The target was profilin.

Target sequence: MDTKGEKQPAEVGTLVGKDRSSFFVNGLTLGGQKCSVIRDSMMQEGDFTMDLRTKSSCGAPTFNITVTLTTKTLVLLMGKEGIHGGTINKKCHEMASHLRRSQY

Starting binder: QAYALVFPLSLDSELGIKGWAALPREAANFFLRGLFAGADLSPEERRRYADEAIPLLRAMLEFIERTSSPRAAARARRRFERYLRRLERLRQ

A model of the two together, with the target as the first chain:
């Protein structure tokens, strides 16, 4: 055992890591939920968002997700079925701006 | 399946939102596992998550209440308060 206290390869590490291409091919997970990566602006100043879509199994609906980072938080917003990803991105970006103004 | 992207679930249709989450950045992997899996966190890790998450969710609720209709805000408040009570139990 390498170390008992270390976590599995970090899902957050994938989001903020230097490899910005593998997840377009392989997808990623958030809390074990498999997702496709639609758009990545996580490393772009003034944006810091990443757009994802949940992967469906057995005909279940899929949902658009935006992930964004602030100094102290990882913020995720998932839209209802049929809600356009651009709308989700805008709302998530606005929430992150609010949290930054609130010192998060 | 019932992951944190479902927390707090079923926000008002006016918002077009299925779920919000905001997690402490330094421990987000930890909290993603705990929030989604539930069983993998120690009691101390759960308490730490709750201590950090509660004020953060209140800040998120402030934004939602300011930017939503009164009906949407009232629904969000009820759902966030149920979730906040669950987080308080994690502090136990």
């Amino acid at each position: 055992m390498d170390t008992k206290g270390e976590k599995q390869p970090a899902e957050v590490g994938t989001l903020v890591g230097k490899d910005r291409s593998s997840f377009f091919v392989n997808g990623l997970t958030l809390g074990g939920q498999k997702c496709s990566v639609i758009r990545d602006s996580m490393m772009q100043e003034g944006d810091f968002t990443m757009d994802l879509r949940t992967k469906s199994s057995c005909g279940a609906p899929t949902f658009n997700i935006t992930v964004t980072l602030t100094t102290k938080t990882l913020v995720l917003l998932m839209g209802k079925e049929g809600i356009h990803g651009g709308t989700i991105n805008k709302k998530c970006h606005e929430m992150a701006s609010h949290l930054r103004r609130s010192q998060y | 399946q019932a992951y944190a992207l479902v927390f707090p679930l079923s926000l008002d249709s006016e918002l077009g939102i299925k779920g919000w989450a905001a997690l402490p950045r330094e421990a987000a992997n930890f909290f993603l596992r705990g929030l989604f899996a539930g069983a993998d966190l120690s009691p101390e890790e759960r308490r730490r998550y709750a201590d950090e998450a509660i004020p953060l969710l209140r800040a998120m609720l402030e934004f939602i209440e300011r930017t939503s209709s009164p009906r949407a805000a009232a629904r969000a408040r009820r759902r966030f308060e149920r979730y906040l009570r669950r987080l308080e139990r994690l502090r136990q």

Nothing here was measured; every structure and outcome is a prediction.

The first variant combined p.Ala21Leu, p.Phe36Asn and p.Leu56Phe. The binder's strand residue Ala21 paired with profilin's Leu76, while its helical Phe36 touched target Leu30 and Gly31, and its Leu56 met target Thr73, Leu99 and Tyr104. The predicted result was a large loss of binding. No reliable pose emerged, leaving the cause unclear.

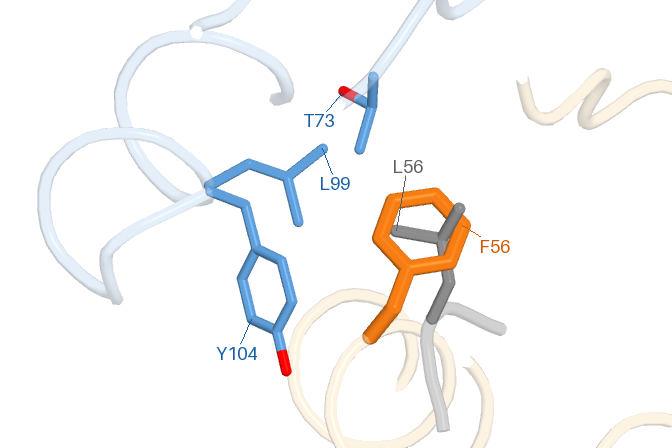
The p.Leu56Phe replacement near profilin's Thr73, Leu99 and Tyr104, with the old side chain gray, the new one orange and target residues blue. Dashes in these pictures mark polar contacts in a single prediction; the text goes by what most predictions agree on, which may be fewer bonds.

Next came p.Arg25Leu and p.Ile64Arg. The binder's loop residue Arg25 hydrogen-bonded to the target backbone at Thr70 and Lys72, and its helical Ile64 touched target Met95. The pair sharply decreased predicted affinity. Leu25 kept only the Lys72 bond, and Arg64 found no steady partner, perhaps because a charge suited the greasy methionine poorly.

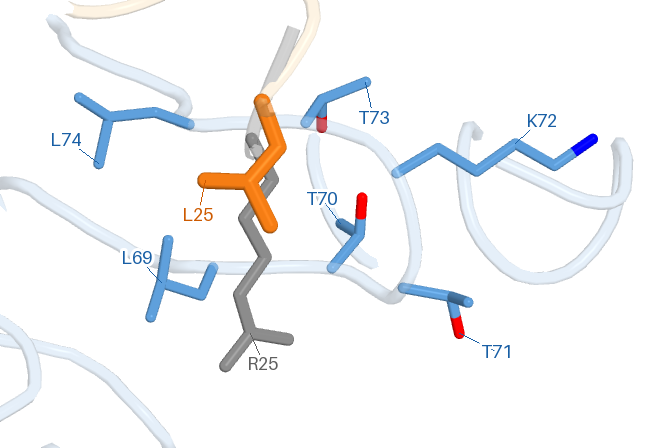
The p.Arg25Leu replacement beside profilin's Leu69 through Leu74.

The helix replacements p.Ala28Leu, p.Met60Gly and p.Arg66Gln removed side chains that met profilin's Leu74, Met95/Leu99 and His98, respectively. Modelled binding got much worse. Leu28 reached target Val12, but the pose shifted and Gly60 and Gln66 only grazed their partners. Glycine probably left a hydrophobic gap and loosened the helix.

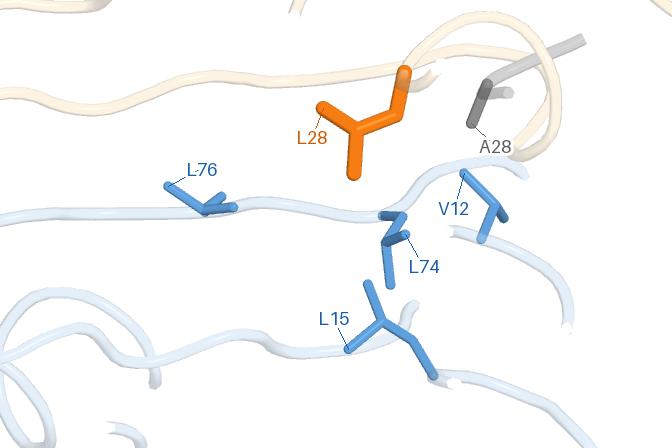
The p.Ala28Leu replacement with profilin's Val12, Leu15, Leu74 and Leu76.

Another variant joined p.Val6Leu, at a helix position without steady target contact, to p.Ala21Leu and p.Arg25Leu, which faced profilin's Leu76 and Thr70/Lys72/Thr73. It was predicted to be a tighter partner and became the template for further replacements. Leu6 remained unengaged, Leu21 kept alanine's contacts, and Leu25 traded the Thr70 bond for packing against target Leu69, a plausible hydrophobic gain. The earlier losses involving Leu21 and Leu25 therefore probably came from their companion replacements.

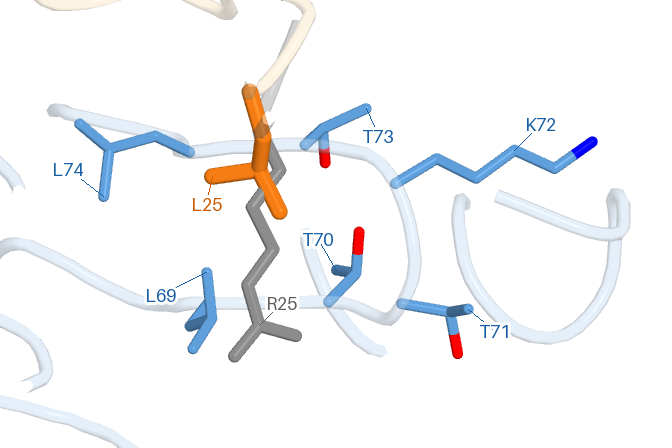
The p.Arg25Leu replacement alongside profilin's Leu69, Thr70 and Lys72.

With p.Tyr3Leu and p.Phe30Val, the binder's helices gave up a tyrosine lacking steady contact and a phenylalanine that brushed profilin's Gln8. This left predicted binding about unchanged, and the template stayed. Leu3 reached target Gln33, Val30 had no lasting partner, and binder Thr67 hydrogen-bonded to target Lys91. These changes were apparently peripheral.

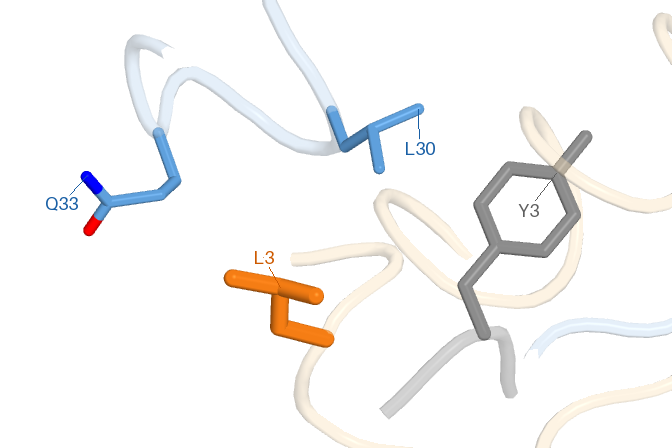
The p.Tyr3Leu replacement near profilin's Leu30 and Gln33, with the old binder laid onto the new pose.

Binding was then examined for p.Lys18Leu, p.Arg33Lys and p.Phe63Lys. The binder's strand residue Lys18 lay against profilin's Phe63 and Met78 through Lys80. In the binder's helices, Arg33 skimmed target Gln8 and Phe63 covered target Glu94, Met95 and His98. The prediction was a large loss, with no dependable pose. Swapping a well-packed ring for a charge may have contributed.

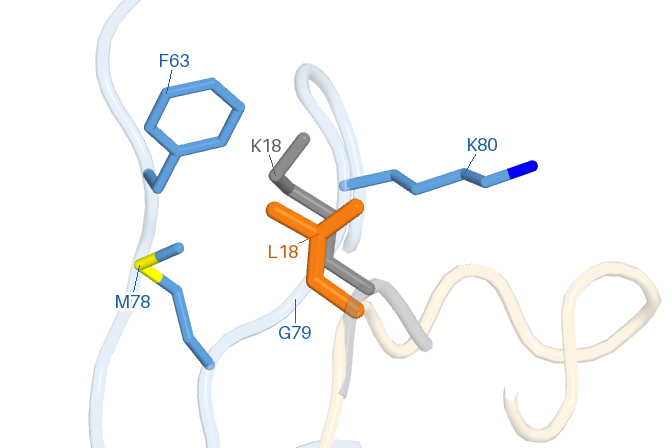
The p.Lys18Leu replacement with profilin's Phe63, Met78, Gly79 and Lys80.

The following variant carried p.Trp20Tyr, p.Asn29Arg and p.Ala37Arg. Binder Trp20 reached from the strand to profilin's Val75, Leu77, Lys91, Cys92 and Met95. Binder Asn29 hydrogen-bonded to target Val12, while Ala37 had no steady partner. Computed affinity fell steeply. The pose moved, Tyr20 made only glancing contacts, and neither arginine engaged. The smaller, more polar ring likely filled tryptophan's site poorly.

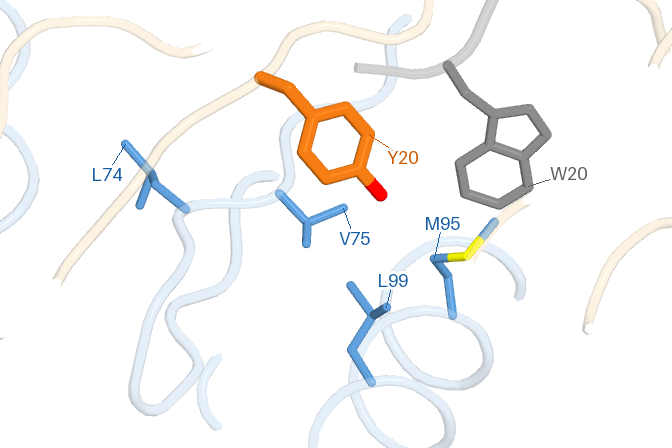
The p.Trp20Tyr replacement with profilin's Leu74, Val75, Met95 and Leu99, the old binder overlaid on the new pose.

As for p.Gly19Val and p.Leu25Thr, the binder's Gly19 formed a backbone bond with profilin's Met78, and its Leu25 touched target Leu69 and Lys72. Predicted binding got far worse. In the shifted pose, Val19 lost that bond and Thr25 disengaged. Valine may have crowded the strand pairing, while threonine offered less hydrophobic reach.

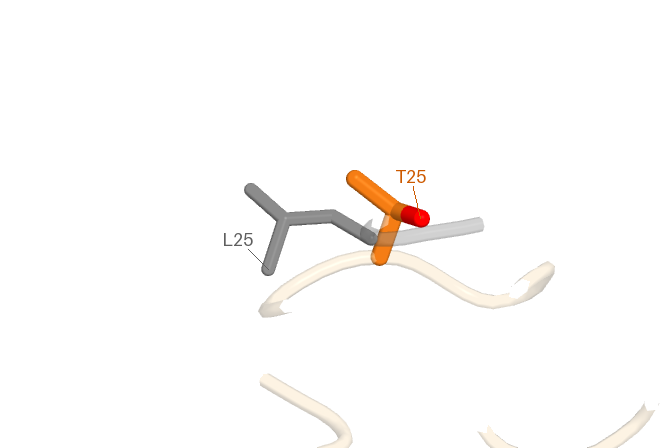
The p.Leu25Thr replacement, with the old binder laid onto the new pose and no target residue close enough to draw.

Then came p.Leu15Val, p.Leu23Tyr and p.Ala28Ile. The binder's loop residue Leu15 grazed profilin's Lys91, its Leu23 paired with target Leu74, and its Ala28 brushed target Val12 and Leu74. The model gave an about equally tight partner, so the template stayed. Despite a shift, Tyr23 preserved the backbone bond and met target Leu76, while Ile28 touched target Val12. The extra bulk seemed tolerable but unhelpful.

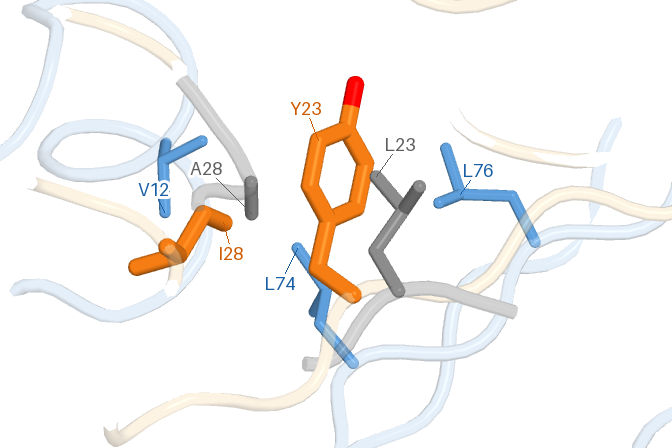
The p.Leu23Tyr and p.Ala28Ile replacements with profilin's Val12, Leu74 and Leu76.

The pair p.Leu21Asn and p.Glu62Pro altered the strand residue paired with profilin's Leu76 and a helix residue resting against its His98. This strengthened predicted binding and became the new template. Asn21 kept the Leu76 contacts, while Pro62 scarcely reached His98. The pose shifted, bringing binder Leu6 onto target Leu30 and binder Phe7 onto target Ile65 and Leu76. That added hydrophobic surface may explain the gain, though neither replacement was tested alone.

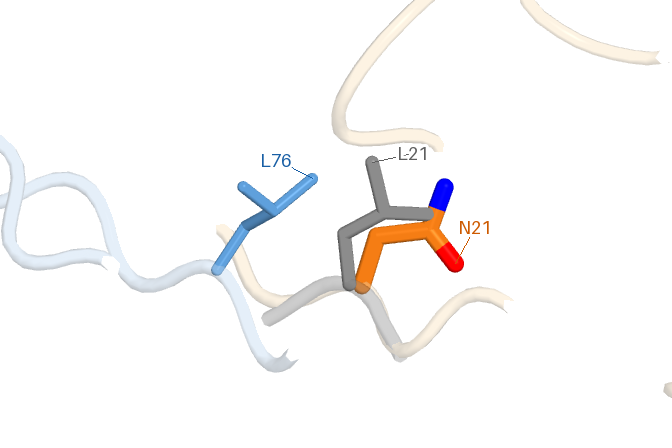
The p.Leu21Asn replacement beside profilin's Leu76.

Next were p.Ala22Leu, p.Leu56Ile and p.Phe63Tyr. The old side chains met profilin's Val75, Thr73/Leu99/Tyr104 and Glu94/Met95/His98, respectively. The computed result was a large loss relative to the template. Leu22 added target Thr73 and Tyr63 hydrogen-bonded to target Glu94, but Ile56 retained only Tyr104, and binder Leu6 and Phe7 lost contacts. The lost hydrophobic packing apparently outweighed the additions.

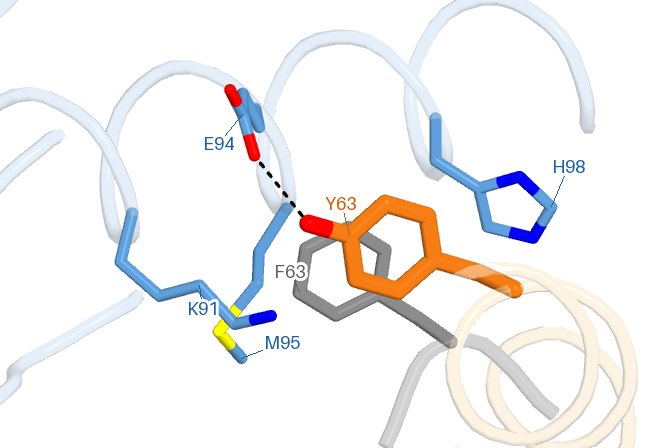
The p.Phe63Tyr replacement with profilin's Lys91, Glu94, Met95 and His98.

Within the binder's strand, p.Asn21Leu and p.Leu23Ile changed residues touching profilin's Leu76 and Leu74/Leu76. They decreased predicted affinity. Both backbone bonds survived, but Ile23 missed Leu76, and binder Leu6 and Phe7 left target Leu30 and Ile65. This suggested that strand pairing alone could not hold the surrounding packing in place.

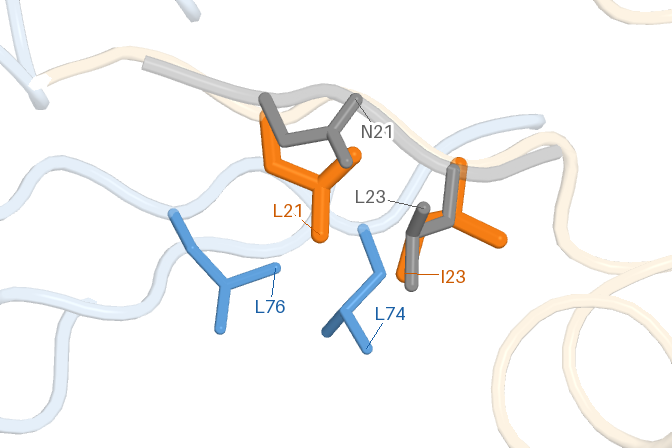
The p.Leu23Ile and p.Asn21Leu replacements with profilin's Leu74 and Leu76.

Another variant paired p.Asn21Leu, opposite profilin's Leu76, with p.Lys18Gly, removing the side chain lying along target Phe63 and Met78 through Lys80. Modelled binding got worse. Gly18 kept only its backbone bond to Met78, so lysine's long hydrocarbon stem had probably mattered. Binder Leu23 also lost target Leu76, the same gap seen with the preceding return to Leu21.

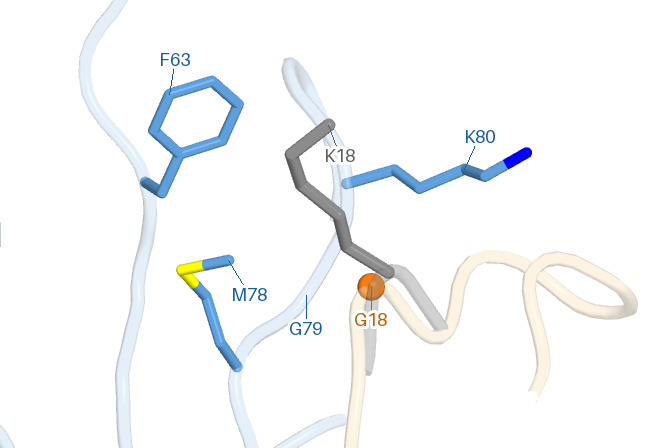
The p.Lys18Gly replacement with profilin's Phe63, Met78, Gly79 and Lys80.

With p.Ala28Glu and p.Ile64Ser, the binder gave up a light touch on profilin's Val12 and packing against its Met95. The prediction was a looser partner, in a different pose. Neither new residue held a contact. As with Arg64 earlier, polar side chains seemed ill suited to these nonpolar neighbors.

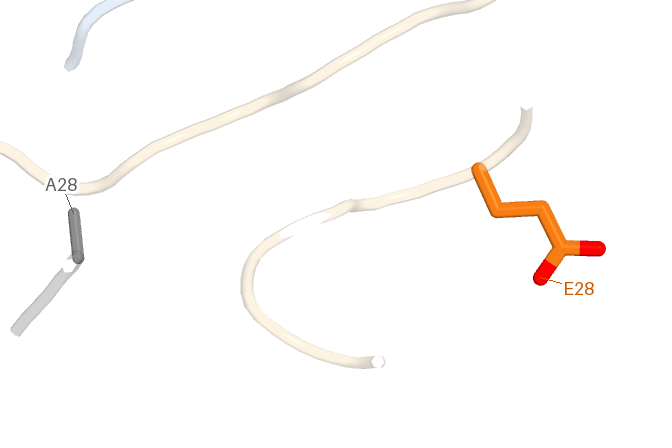
The p.Ala28Glu replacement, with the old binder overlaid on the new pose and no target residue near enough to show.

The combination of p.Leu23Tyr and p.Ala59Met replaced the leucine against profilin's Leu74 and Leu76 and a helical alanine that touched its Tyr104 and bonded through the backbone to its His98. This greatly weakened predicted binding. Met59 reached target His98, Leu99, Ser102 and Tyr104, but the pose shifted and Tyr23 disengaged. Since Tyr23 had been tolerated on the earlier template, methionine may have pushed the binder out of place.

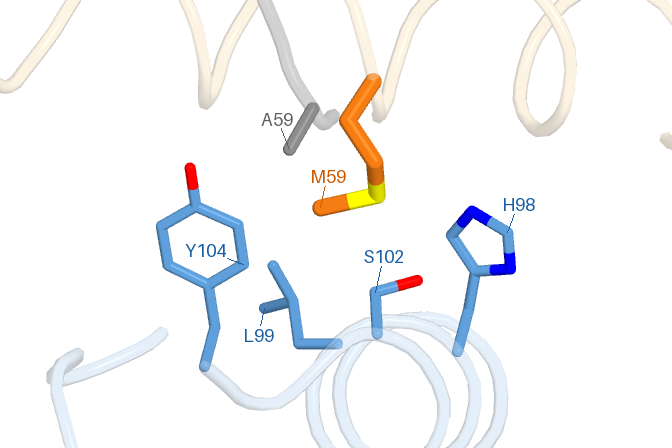
The p.Ala59Met replacement with profilin's His98, Leu99, Ser102 and Tyr104.

Binding was also examined for p.Gly16Ser and p.Leu32Tyr. The binder's loop residue Gly16 made a backbone bond with profilin's Lys80, and its helical Leu32 skimmed target Glu11, Val12 and Gly31. The predicted result was a large loss. The pose shifted, neither new residue engaged, and binder Leu6 and Phe7 lost packing. The loop may have needed glycine's flexibility, or tyrosine may have been too bulky.

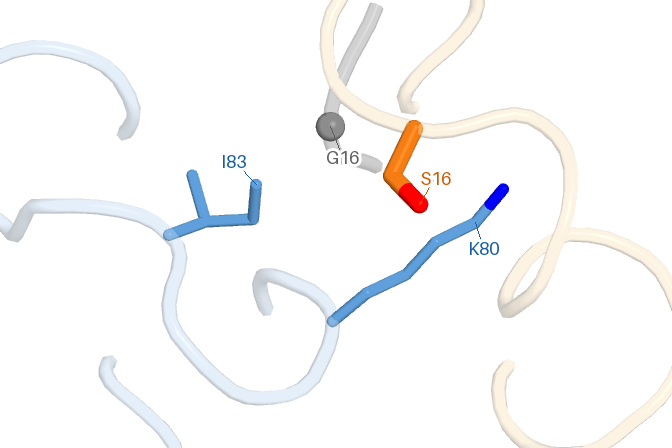
The p.Gly16Ser replacement near profilin's Lys80 and Ile83.

The best design carried p.Val6Leu, p.Ala21Asn, p.Arg25Leu and p.Glu62Pro. It was predicted to bind far better than the starting binder, with a confidently modelled interface.

Final binder: QAYALLFPLSLDSELGIKGWNALPLEAANFFLRGLFAGADLSPEERRRYADEAIPLLRAMLPFIERTSSPRAAARARRRFERYLRRLERLRQ

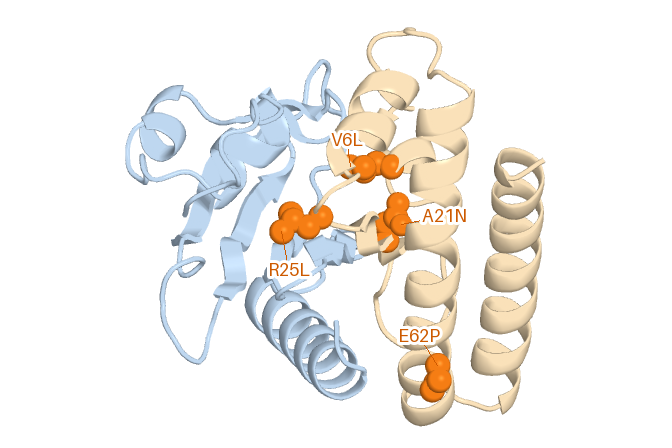
The final complex, with profilin pale blue, the binder pale orange and side chains differing from the start as orange spheres.

The predictions favored a binder whose residues 16 to 25 made backbone bonds along profilin's Lys80, Met78, Leu76, Leu74 and Lys72. That stretch did best with glycine at 16 and 19, a long lysine at 18, tryptophan at 20, asparagine at 21, alanine at 22, and leucine at 23 and 25. Alongside it, binder Tyr3, Leu6 and Phe7 covered a hydrophobic patch including target Leu30, Ile65, Leu76 and Met78.

Profilin's helical face around Met95, His98 and Leu99, with nearby Tyr104, favored nonpolar binder residues: Leu56, Met60, Phe63 and Ile64, with a small Ala59 among them. Because replacements always came in groups, these individual preferences remained inferences. Overall, the predictions argued against polar residues facing profilin's Met95, shrinking the large anchoring side chains, and adding bulk where the binder's glycines and alanines sat tight against the target.